Client: The target is a four helix bundle protein from an Acidobacteriota bacterium.

Target sequence: MFGKTRAMSTAQLLNVLIGMSDSIICERAFEFASRILKLCDRLDQRGSSARLVGRQLMECGTSIGSNAEEAQEGQTKPDYIAKMSISRKEARETTYWLRLIIKNGYATTSELMWEVSEANQLLAMIRAAIRTAKSSPNRGNGL

Starting minibinder: MSSPAESYRREVVILKDLLAEILAWRRRQAERGGGPAPAAGDPSDEELVEMYRRIKEEFRKTYLPQQ

Modelled complex:
């Protein structure tokens, strides 16, 4: 195992790191989506504005993982980057709705501490994966 | 727009951030006691750091060639 990584090109090594990062992103984003659905159920009980904001949060919060998983099906580096860029957009938007929910008192900072932290961490990982893929000549072709 | 030295530093930061997130997640899973063993062929943490060093050195050669 270890000796085979010694023989790999820089581009192959980068692809291994991106693949490992993508597996982590997909796993975390699936759990995050599950937690977002539960949060949205709670928001449904807190008034019509909270419910409407919760529906926006549900859409983007569950789309982070679905787009990251779609990126794994990509045949080329541009396909990968396009799908991961959508995932990044959804993660960024998720942080916006979480801030708005807290600002308007539909939930407290303490109540949402995990969701806020996880959304920001997912965003950071997705950004790093996209930037690394843009540096790699072989991303997307070595599925 | 970026100088070669700035480009090198930017690429290294990106690579380091990616590695840091992988290692942090592996540590969280190990601390929870429920993480699966790495898949066959998956690098260990030590191998990941060595891969980082190799890629960083290639970035240095690319952006900051000597003589």
């Amino acid at each position: 195992m270890f000796g085979k990584t010694r023989a790999m090109s820089t581009a192959q090594l980068l692809n291994v790191l991106i693949g490992m990062s993508d597996s982590i992103i997909c796993e975390r984003a699936f759990e995050f989506a599950s937690r977002i659905l539960k949060l949205c159920d709670r928001l449904d009980q807190r008034g019509s504005s909270a419910r409407l904001v919760g529906r926006q949060l549900m859409e983007c919060g569950t789309s982070i993982g679905s787009n990251a998983e779609e990126a794994q099906e990509g045949q080329t580096k541009p396909d990968y980057i396009a799908k991961m860029s959508i995932s990044r957009k959804e993660a960024r938007e998720t942080t916006y709705w979480l801030r708005l929910i807290i600002k308007n008192g539909y939930a407290t900072t303490s109540e949402l501490m995990w969701e806020v932290s996880e959304a920001n961490q997912l965003l950071a990982m997705i950004r790093a994966a996209i930037r690394t893929a843009k540096s790699s000549p072989n991303r997307g072709n070595g599925l | 727009m970026s100088s070669p030295a700035e480009s090198y530093r930017r690429e290294v930061v990106i690579l380091k951030d990616l590695l840091a997130e992988i290692l942090a997640w592996r540590r969280r899973q190990a601390e929870r006691g429920g993480g699966p063993a790495p898949a066959a062929g998956d690098p260990s943490d030590e191998e990941l750091v060595e891969m980082y060093r190799r890629i960083k050195e290639e970035f240095r050669k690319t952006y900051l060639p000597q003589q």

Consultant: All structures and binding effects here are computed predictions, not experimental findings.

Client: What happens if the binder takes L18N in helix 1 and G41I in the loop?

Consultant: L18 rests against target L17, S21, A128 and T132, while G41 grazes target M1. The variant scores far below the parent, here the starting design. No reliable pose emerges. Asparagine may be too small and polar for this largely nonpolar patch, or isoleucine may restrict the loop.

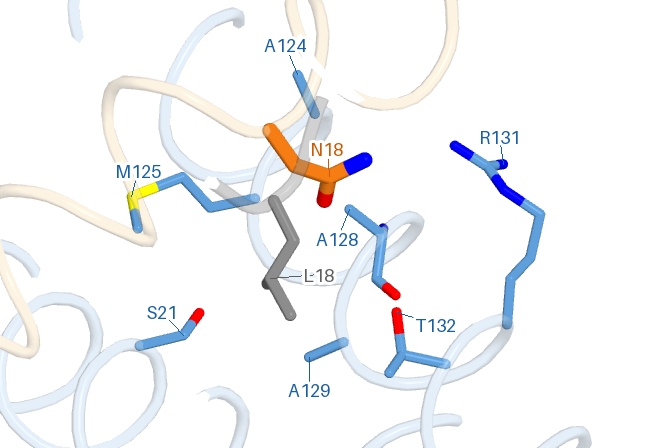
L18N on the parent's pose near target S21, A128 and T132, with the old side chain gray, the new one orange and target residues blue. Throughout, dashed lines are the polar contacts of just the one model drawn; the text follows the consensus of the predictions, so the two can differ.

Client: And L18H with E50R?

Consultant: This replaces the same leucine, plus a helix 2 glutamate with no steady target contact. The ranking is about level, so the parent stays. H18 hydrogen bonds to target S21 and T132, and R50 meets target F2. Those bonds, with new salt bridges elsewhere, may offset the lost leucine packing.

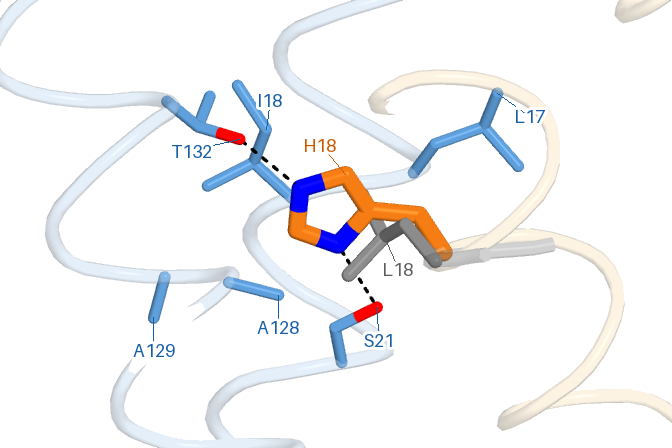
L18H with target L17, S21, A128 and T132.

Client: How about E21I and E58N?

Consultant: E21, in helix 1, lies against target M125, and E58, in helix 2, against target T10. The pair is predicted to stabilize the complex, and this becomes the parent. I21 reaches target S21 and I24 as well as M125, while N58 stays on T10. Binder D17 also gains a salt bridge to target R131. Isoleucine plausibly suits these greasy neighbors better than a charge does, though its contribution is not isolated.

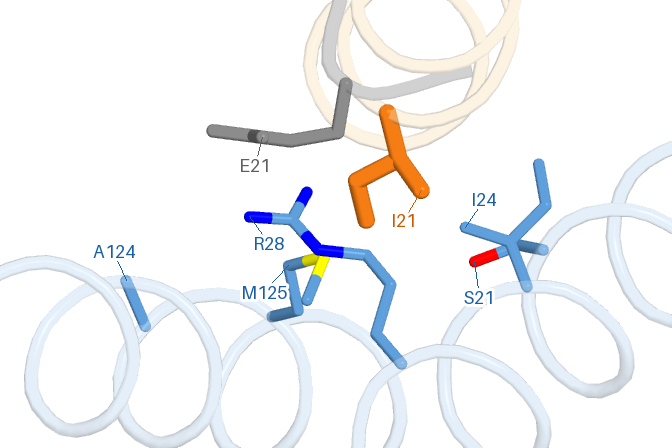
E21I with target S21, I24 and M125.

Client: What do E11L and M51L do?

Consultant: E11, in helix 1, only brushes target S135. M51, in helix 2, sits against target L13, V16 and L17. Predicted binding is much weaker, and the binder has no trustworthy placement. Branched leucine may fit that patch less well than flexible methionine, but E11L could also be responsible.

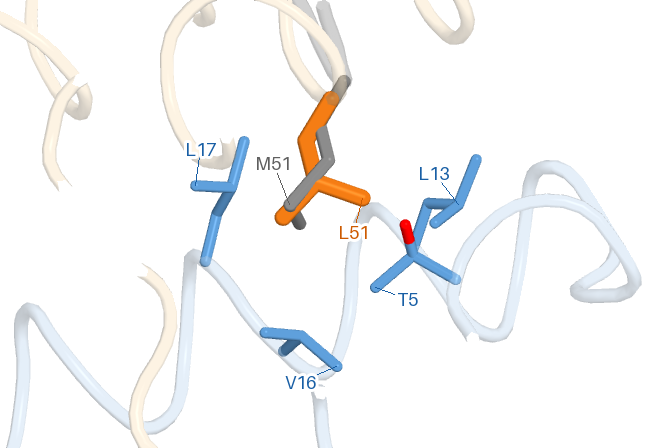
M51L with target L13, V16 and L17.

Client: What about E47N and N58T, both in helix 2?

Consultant: E47 leans on target F2, and N58 on target T10. This step ranks worse than the parent. Both contacts survive, and T58 adds a hydrogen bond to T10, so the contacts don't explain the drop.

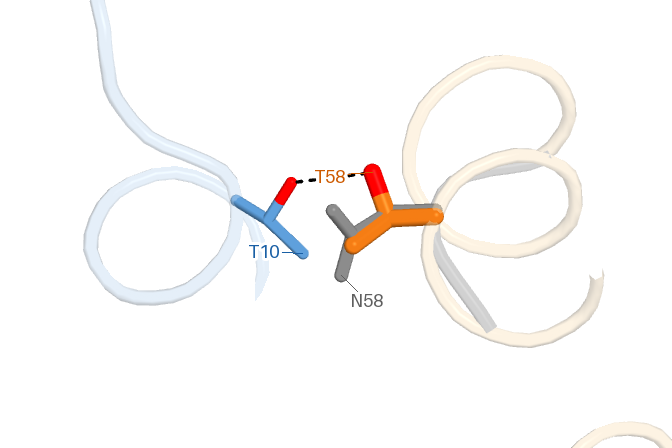
N58T with target T10.

Client: Suppose the binder carries L15F and L48I.

Consultant: L15, in helix 1, skims target L14 and L17, and L48, in helix 2, contacts target M20. The result scores far below the parent, with no dependable pose. Phenylalanine might crowd the interface, or isoleucine's branch near the backbone might disturb helix 2.

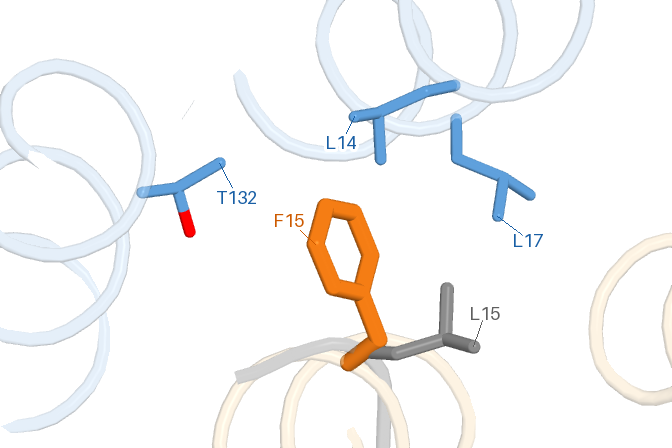
L15F on the parent's pose, with target L14, L17 and T132.

Client: How does W25Y fare alongside N58Q?

Consultant: W25, in helix 1, covers target I24, E27 and R28, and N58 touches target T10. Predicted binding is weaker. Y25 keeps I24 and hydrogen bonds to E27 but loses target R28, while Q58 remains on T10. The smaller ring may cost something, though so may the longer amide.

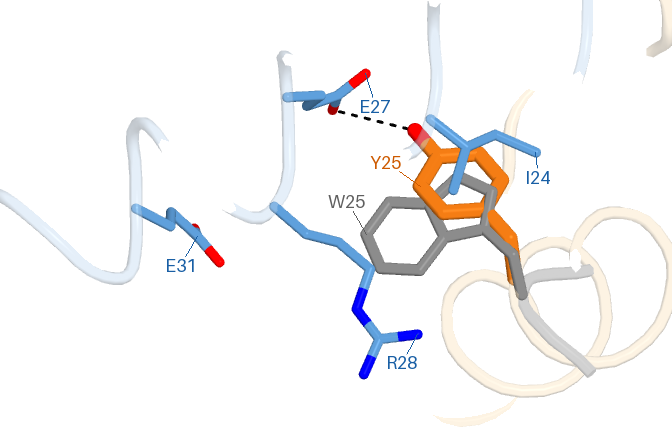
W25Y with target I24, E27 and R28.

Client: And W25H with R54Q?

Consultant: Besides that tryptophan, this replaces a helix 2 arginine that hydrogen bonds to the backbone of target T5 and M8 and lies along target R6 and L13. The variant ranks far worse. H25 retains target I24 and R28, but Q54 holds nothing steadily, and binder M51 and I55 lose some packing. Glutamine probably lacks the reach and the hydrogen bond donors to replace arginine, although W25H may contribute.

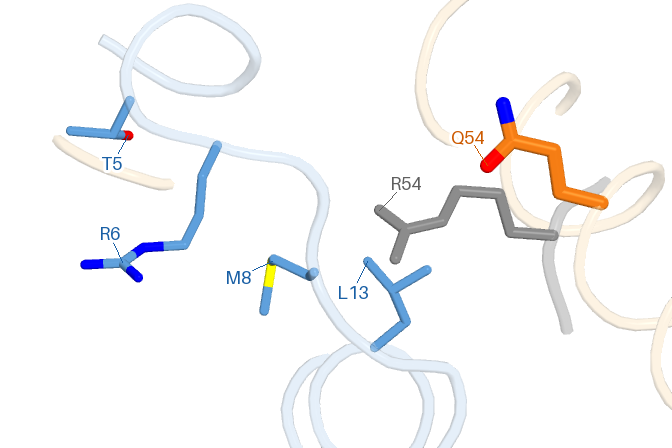
R54Q with target T5, R6, M8 and L13.

Client: What comes of E11D and R28A?

Consultant: E11 has marginal contact with target S135. Binder R28, in helix 1, sits near the like charge of target R28 but forms a salt bridge with target E118. Together the substitutions are predicted to destabilize the complex greatly. Neither new residue keeps a steady target contact. Losing the bridge may matter, as may aspartate's poor fit to a helix, but the cause is uncertain.

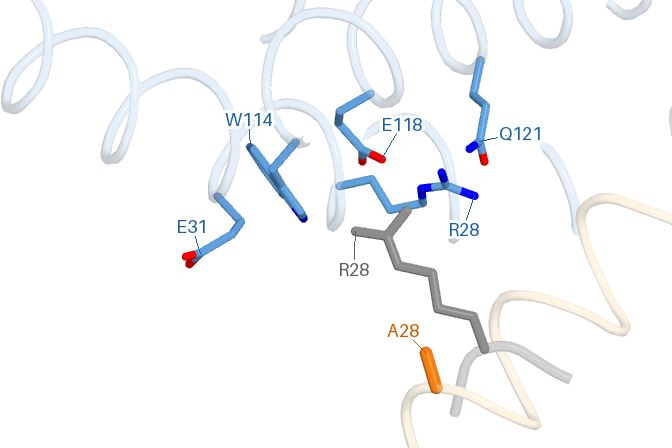
R28A with target R28, E31 and E118.

Client: What about I14P with R54E?

Consultant: I14, in helix 1, presses on target R131 and T132, and R54 grips the target backbone at T5 and M8. This scores far below the parent. P14 keeps only T132, and E54 scarcely reaches target R6. Proline tends to break helices, and glutamate cannot donate arginine's hydrogen bonds, so either could be costly.

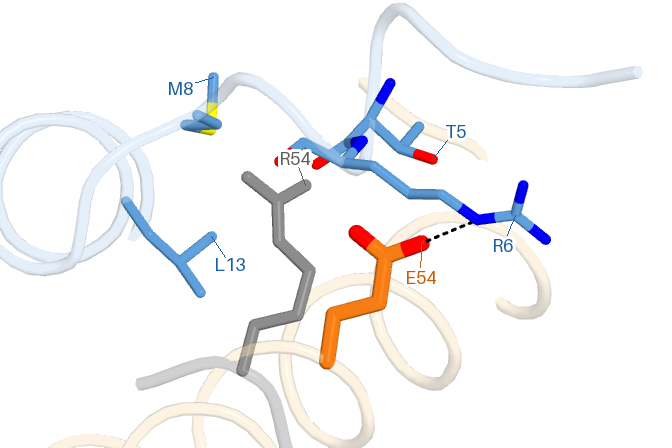
R54E with target T5, R6, M8 and L13.

Client: How do E11N and I14A compare?

Consultant: Again, E11 grazes target S135 and I14 meets target R131 and T132. Predicted binding is stronger, and both substitutions enter the parent. N11 hydrogen bonds to R131 and rests on S135, while A14 fits against target A128 and R131. Binder L18 gains packing on target A128 and A129, suggesting that the small alanine lets helix 1 settle closer. The gain belongs to the pair, and comes despite losing the salt bridges from binder D17 and R28.

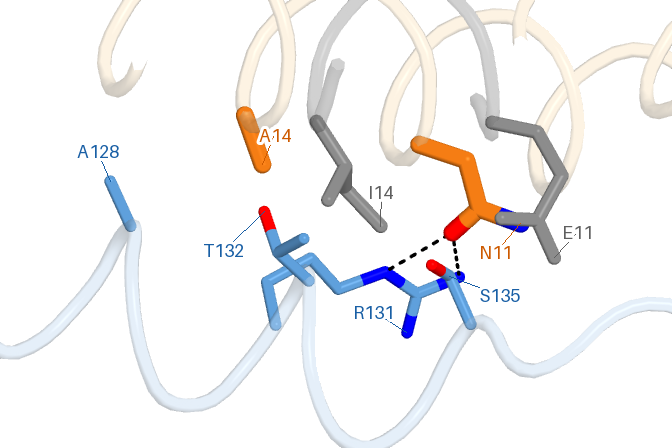
I14A and E11N with target A128, R131, T132 and S135.

Client: And S7E with W25Q?

Consultant: S7, early in helix 1, just reaches target R131, while W25 spans target I24, E27 and R28. The ranking is essentially unchanged, and neither is kept. E7 forms a salt bridge with R131, and Q25 touches only I24. The bridge may compensate for lost packing, or the tryptophan may matter less than its size suggests.

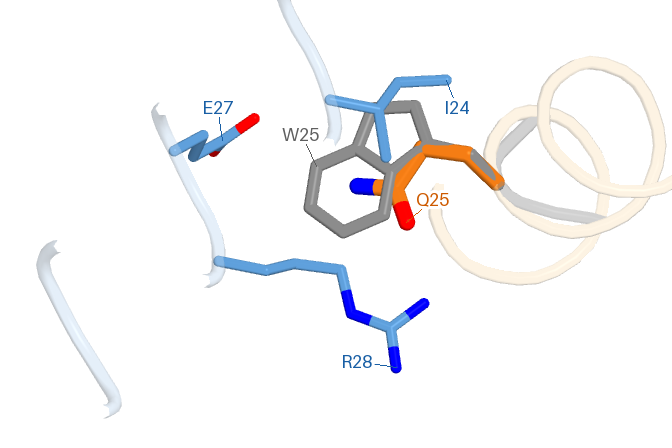
W25Q with target I24, E27 and R28.

Client: What happens with R10E and D42A?

Consultant: R10, in helix 1, lies against target R131, positive beside positive, and loop residue D42 brushes target M20. The variant scores about the same as the parent, which stays. E10 makes a salt bridge with R131, and A42 grazes target M1. An exposed charge pair may be worth little in competition with water.

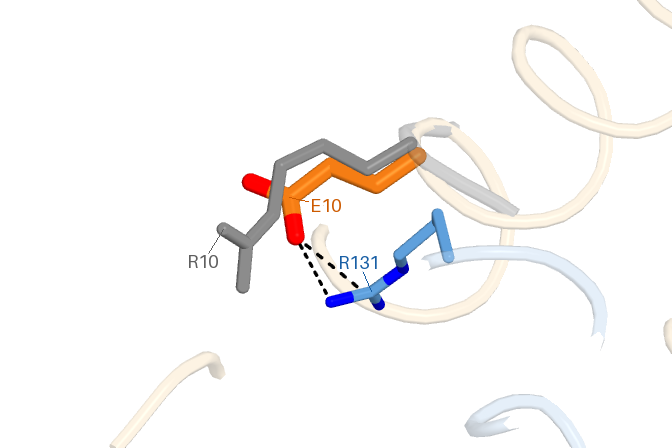
R10E with target R131.

Client: How about L48K with R54E?

Consultant: L48 rests on target M20, and in this parent R54 bonds to the backbone of target T5, R6 and M8. The step ranks far worse. K48 still meets M20, and E54 touches target L13, but the backbone bonds are gone. Their loss is a likely cause, and a charge beside methionine may add to it.

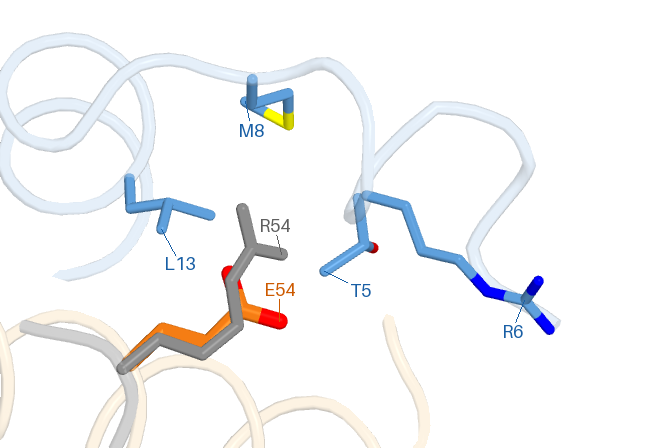
R54E with target T5, R6, M8 and L13.

Client: What do R26L and P36Y do?

Consultant: R26, in helix 1, makes glancing contact with target M20, and P36, in the loop, has no steady target partner. Predicted binding is much weaker, and no convincing pose forms. Such sparse contacts don't explain it; the binder's own fold may be affected.

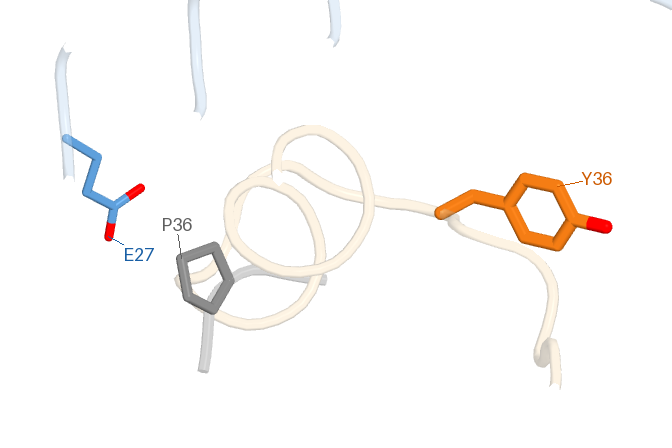
P36Y on the parent's pose, with target E27.

Client: And P36L with L48K?

Consultant: P36 is clear of the target, while L48 lies on target M20. The variant scores far below the parent. L36 finds no lasting contact, K48 stays on M20, and binder I21 loses target S21. Lysine may be unwelcome at this nonpolar spot even with R54 intact, but the loop may also need its proline.

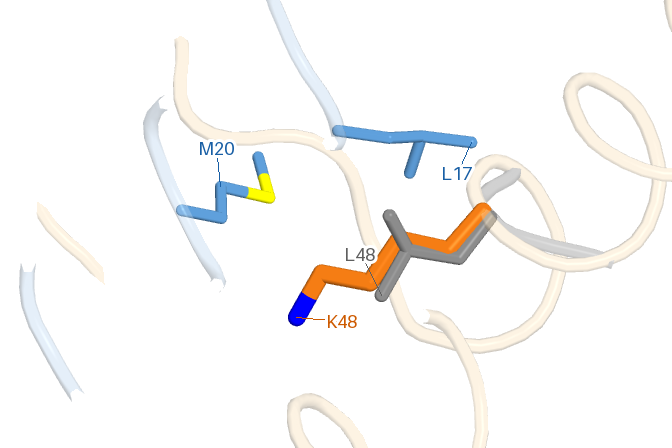
L48K with target L17 and M20.

Client: What about N58D and T62E?

Consultant: N58 touches target T10, and T62, farther along helix 2, has no steady target contact. Predicted binding is about unchanged, so the parent stands. D58 adds a hydrogen bond to T10, and E62 remains unengaged. As with N58T, that bond brings no evident advantage.

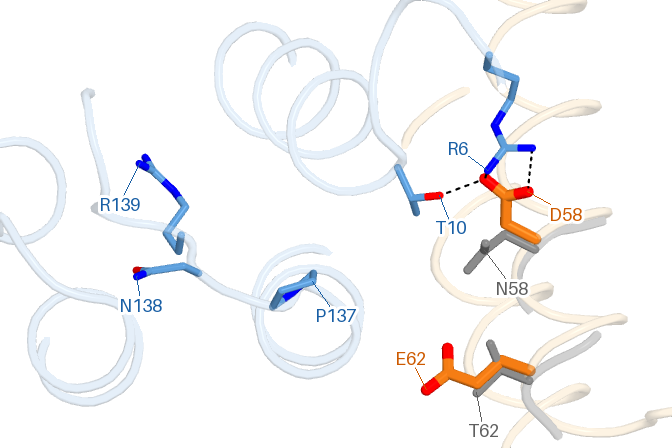
N58D and T62E with target R6, T10 and R139.

Client: How do L15T and I55P fare?

Consultant: L15 lightly touches target L14, L17 and T132. I55, in helix 2, nestles against target T10, L13 and L14. The pair is predicted to destabilize the complex severely, leaving no reliable pose. Proline probably distorts helix 2 at a packing site, and threonine may weaken the binder's core.

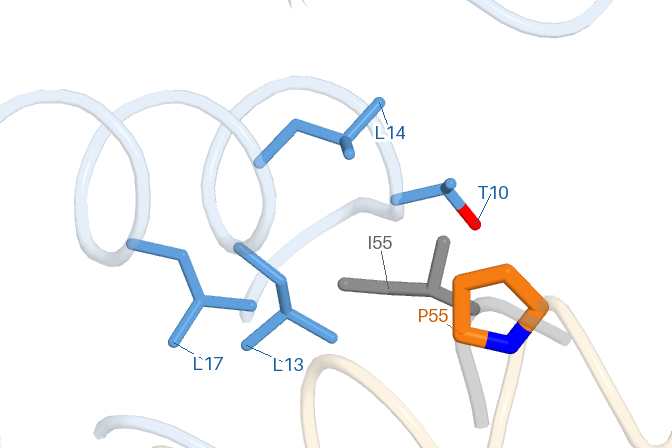
I55P on the parent's pose, with target T10, L13, L14 and L17.

Client: Which design is best overall?

Consultant: The one carrying E21I, E58N, E11N and I14A. It ranks far better than the start, and its interface is predicted with confidence.

Its sequence is: MSSPAESYRRNVVALKDLLAIILAWRRRQAERGGGPAPAAGDPSDEELVEMYRRIKENFRKTYLPQQ

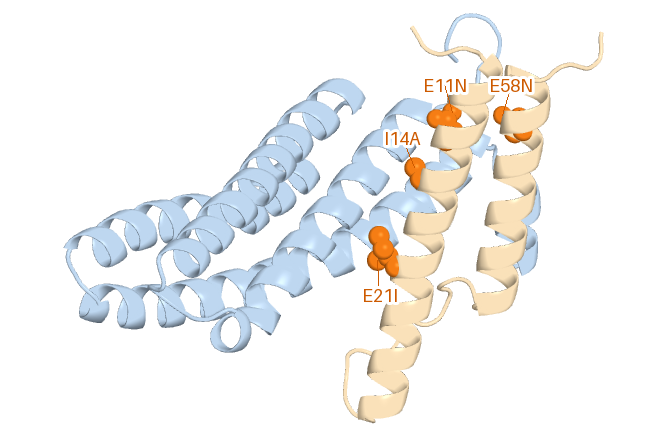
The final complex, with the target pale blue, the binder pale orange and side chains that differ from the start as orange spheres.

Client: What does this target want from a binder?

Consultant: The predictions favor two helices covering a mostly nonpolar face, though paired substitutions make each preference an inference. In helix 1, binder L18, I21 and I22 together cover target L17, I18, M20, S21, I24, M125 and the patch around A128. Hydrophobic side chains suit them, although histidine can be tolerated at 18. Small A14 and polar N11 are favored together beside target R131. W25 covers target I24, E27 and R28, but may be replaceable.

In helix 2, the favored arrangement has L48 on target M20, M51 and I55 around target L13, and a short polar residue at 58 against target T10. Arginine at 54 bonds to the target backbone, and every variant replacing it ranks far worse.

The predictions argue against prolines within the helices and lysine at 48, and for caution in changing binder L15 or P36 despite their slight or absent target contact. Extra salt bridges and hydrogen bonds at the edges bring no dependable predicted gain; close nonpolar packing with R54 preserved looks more valuable.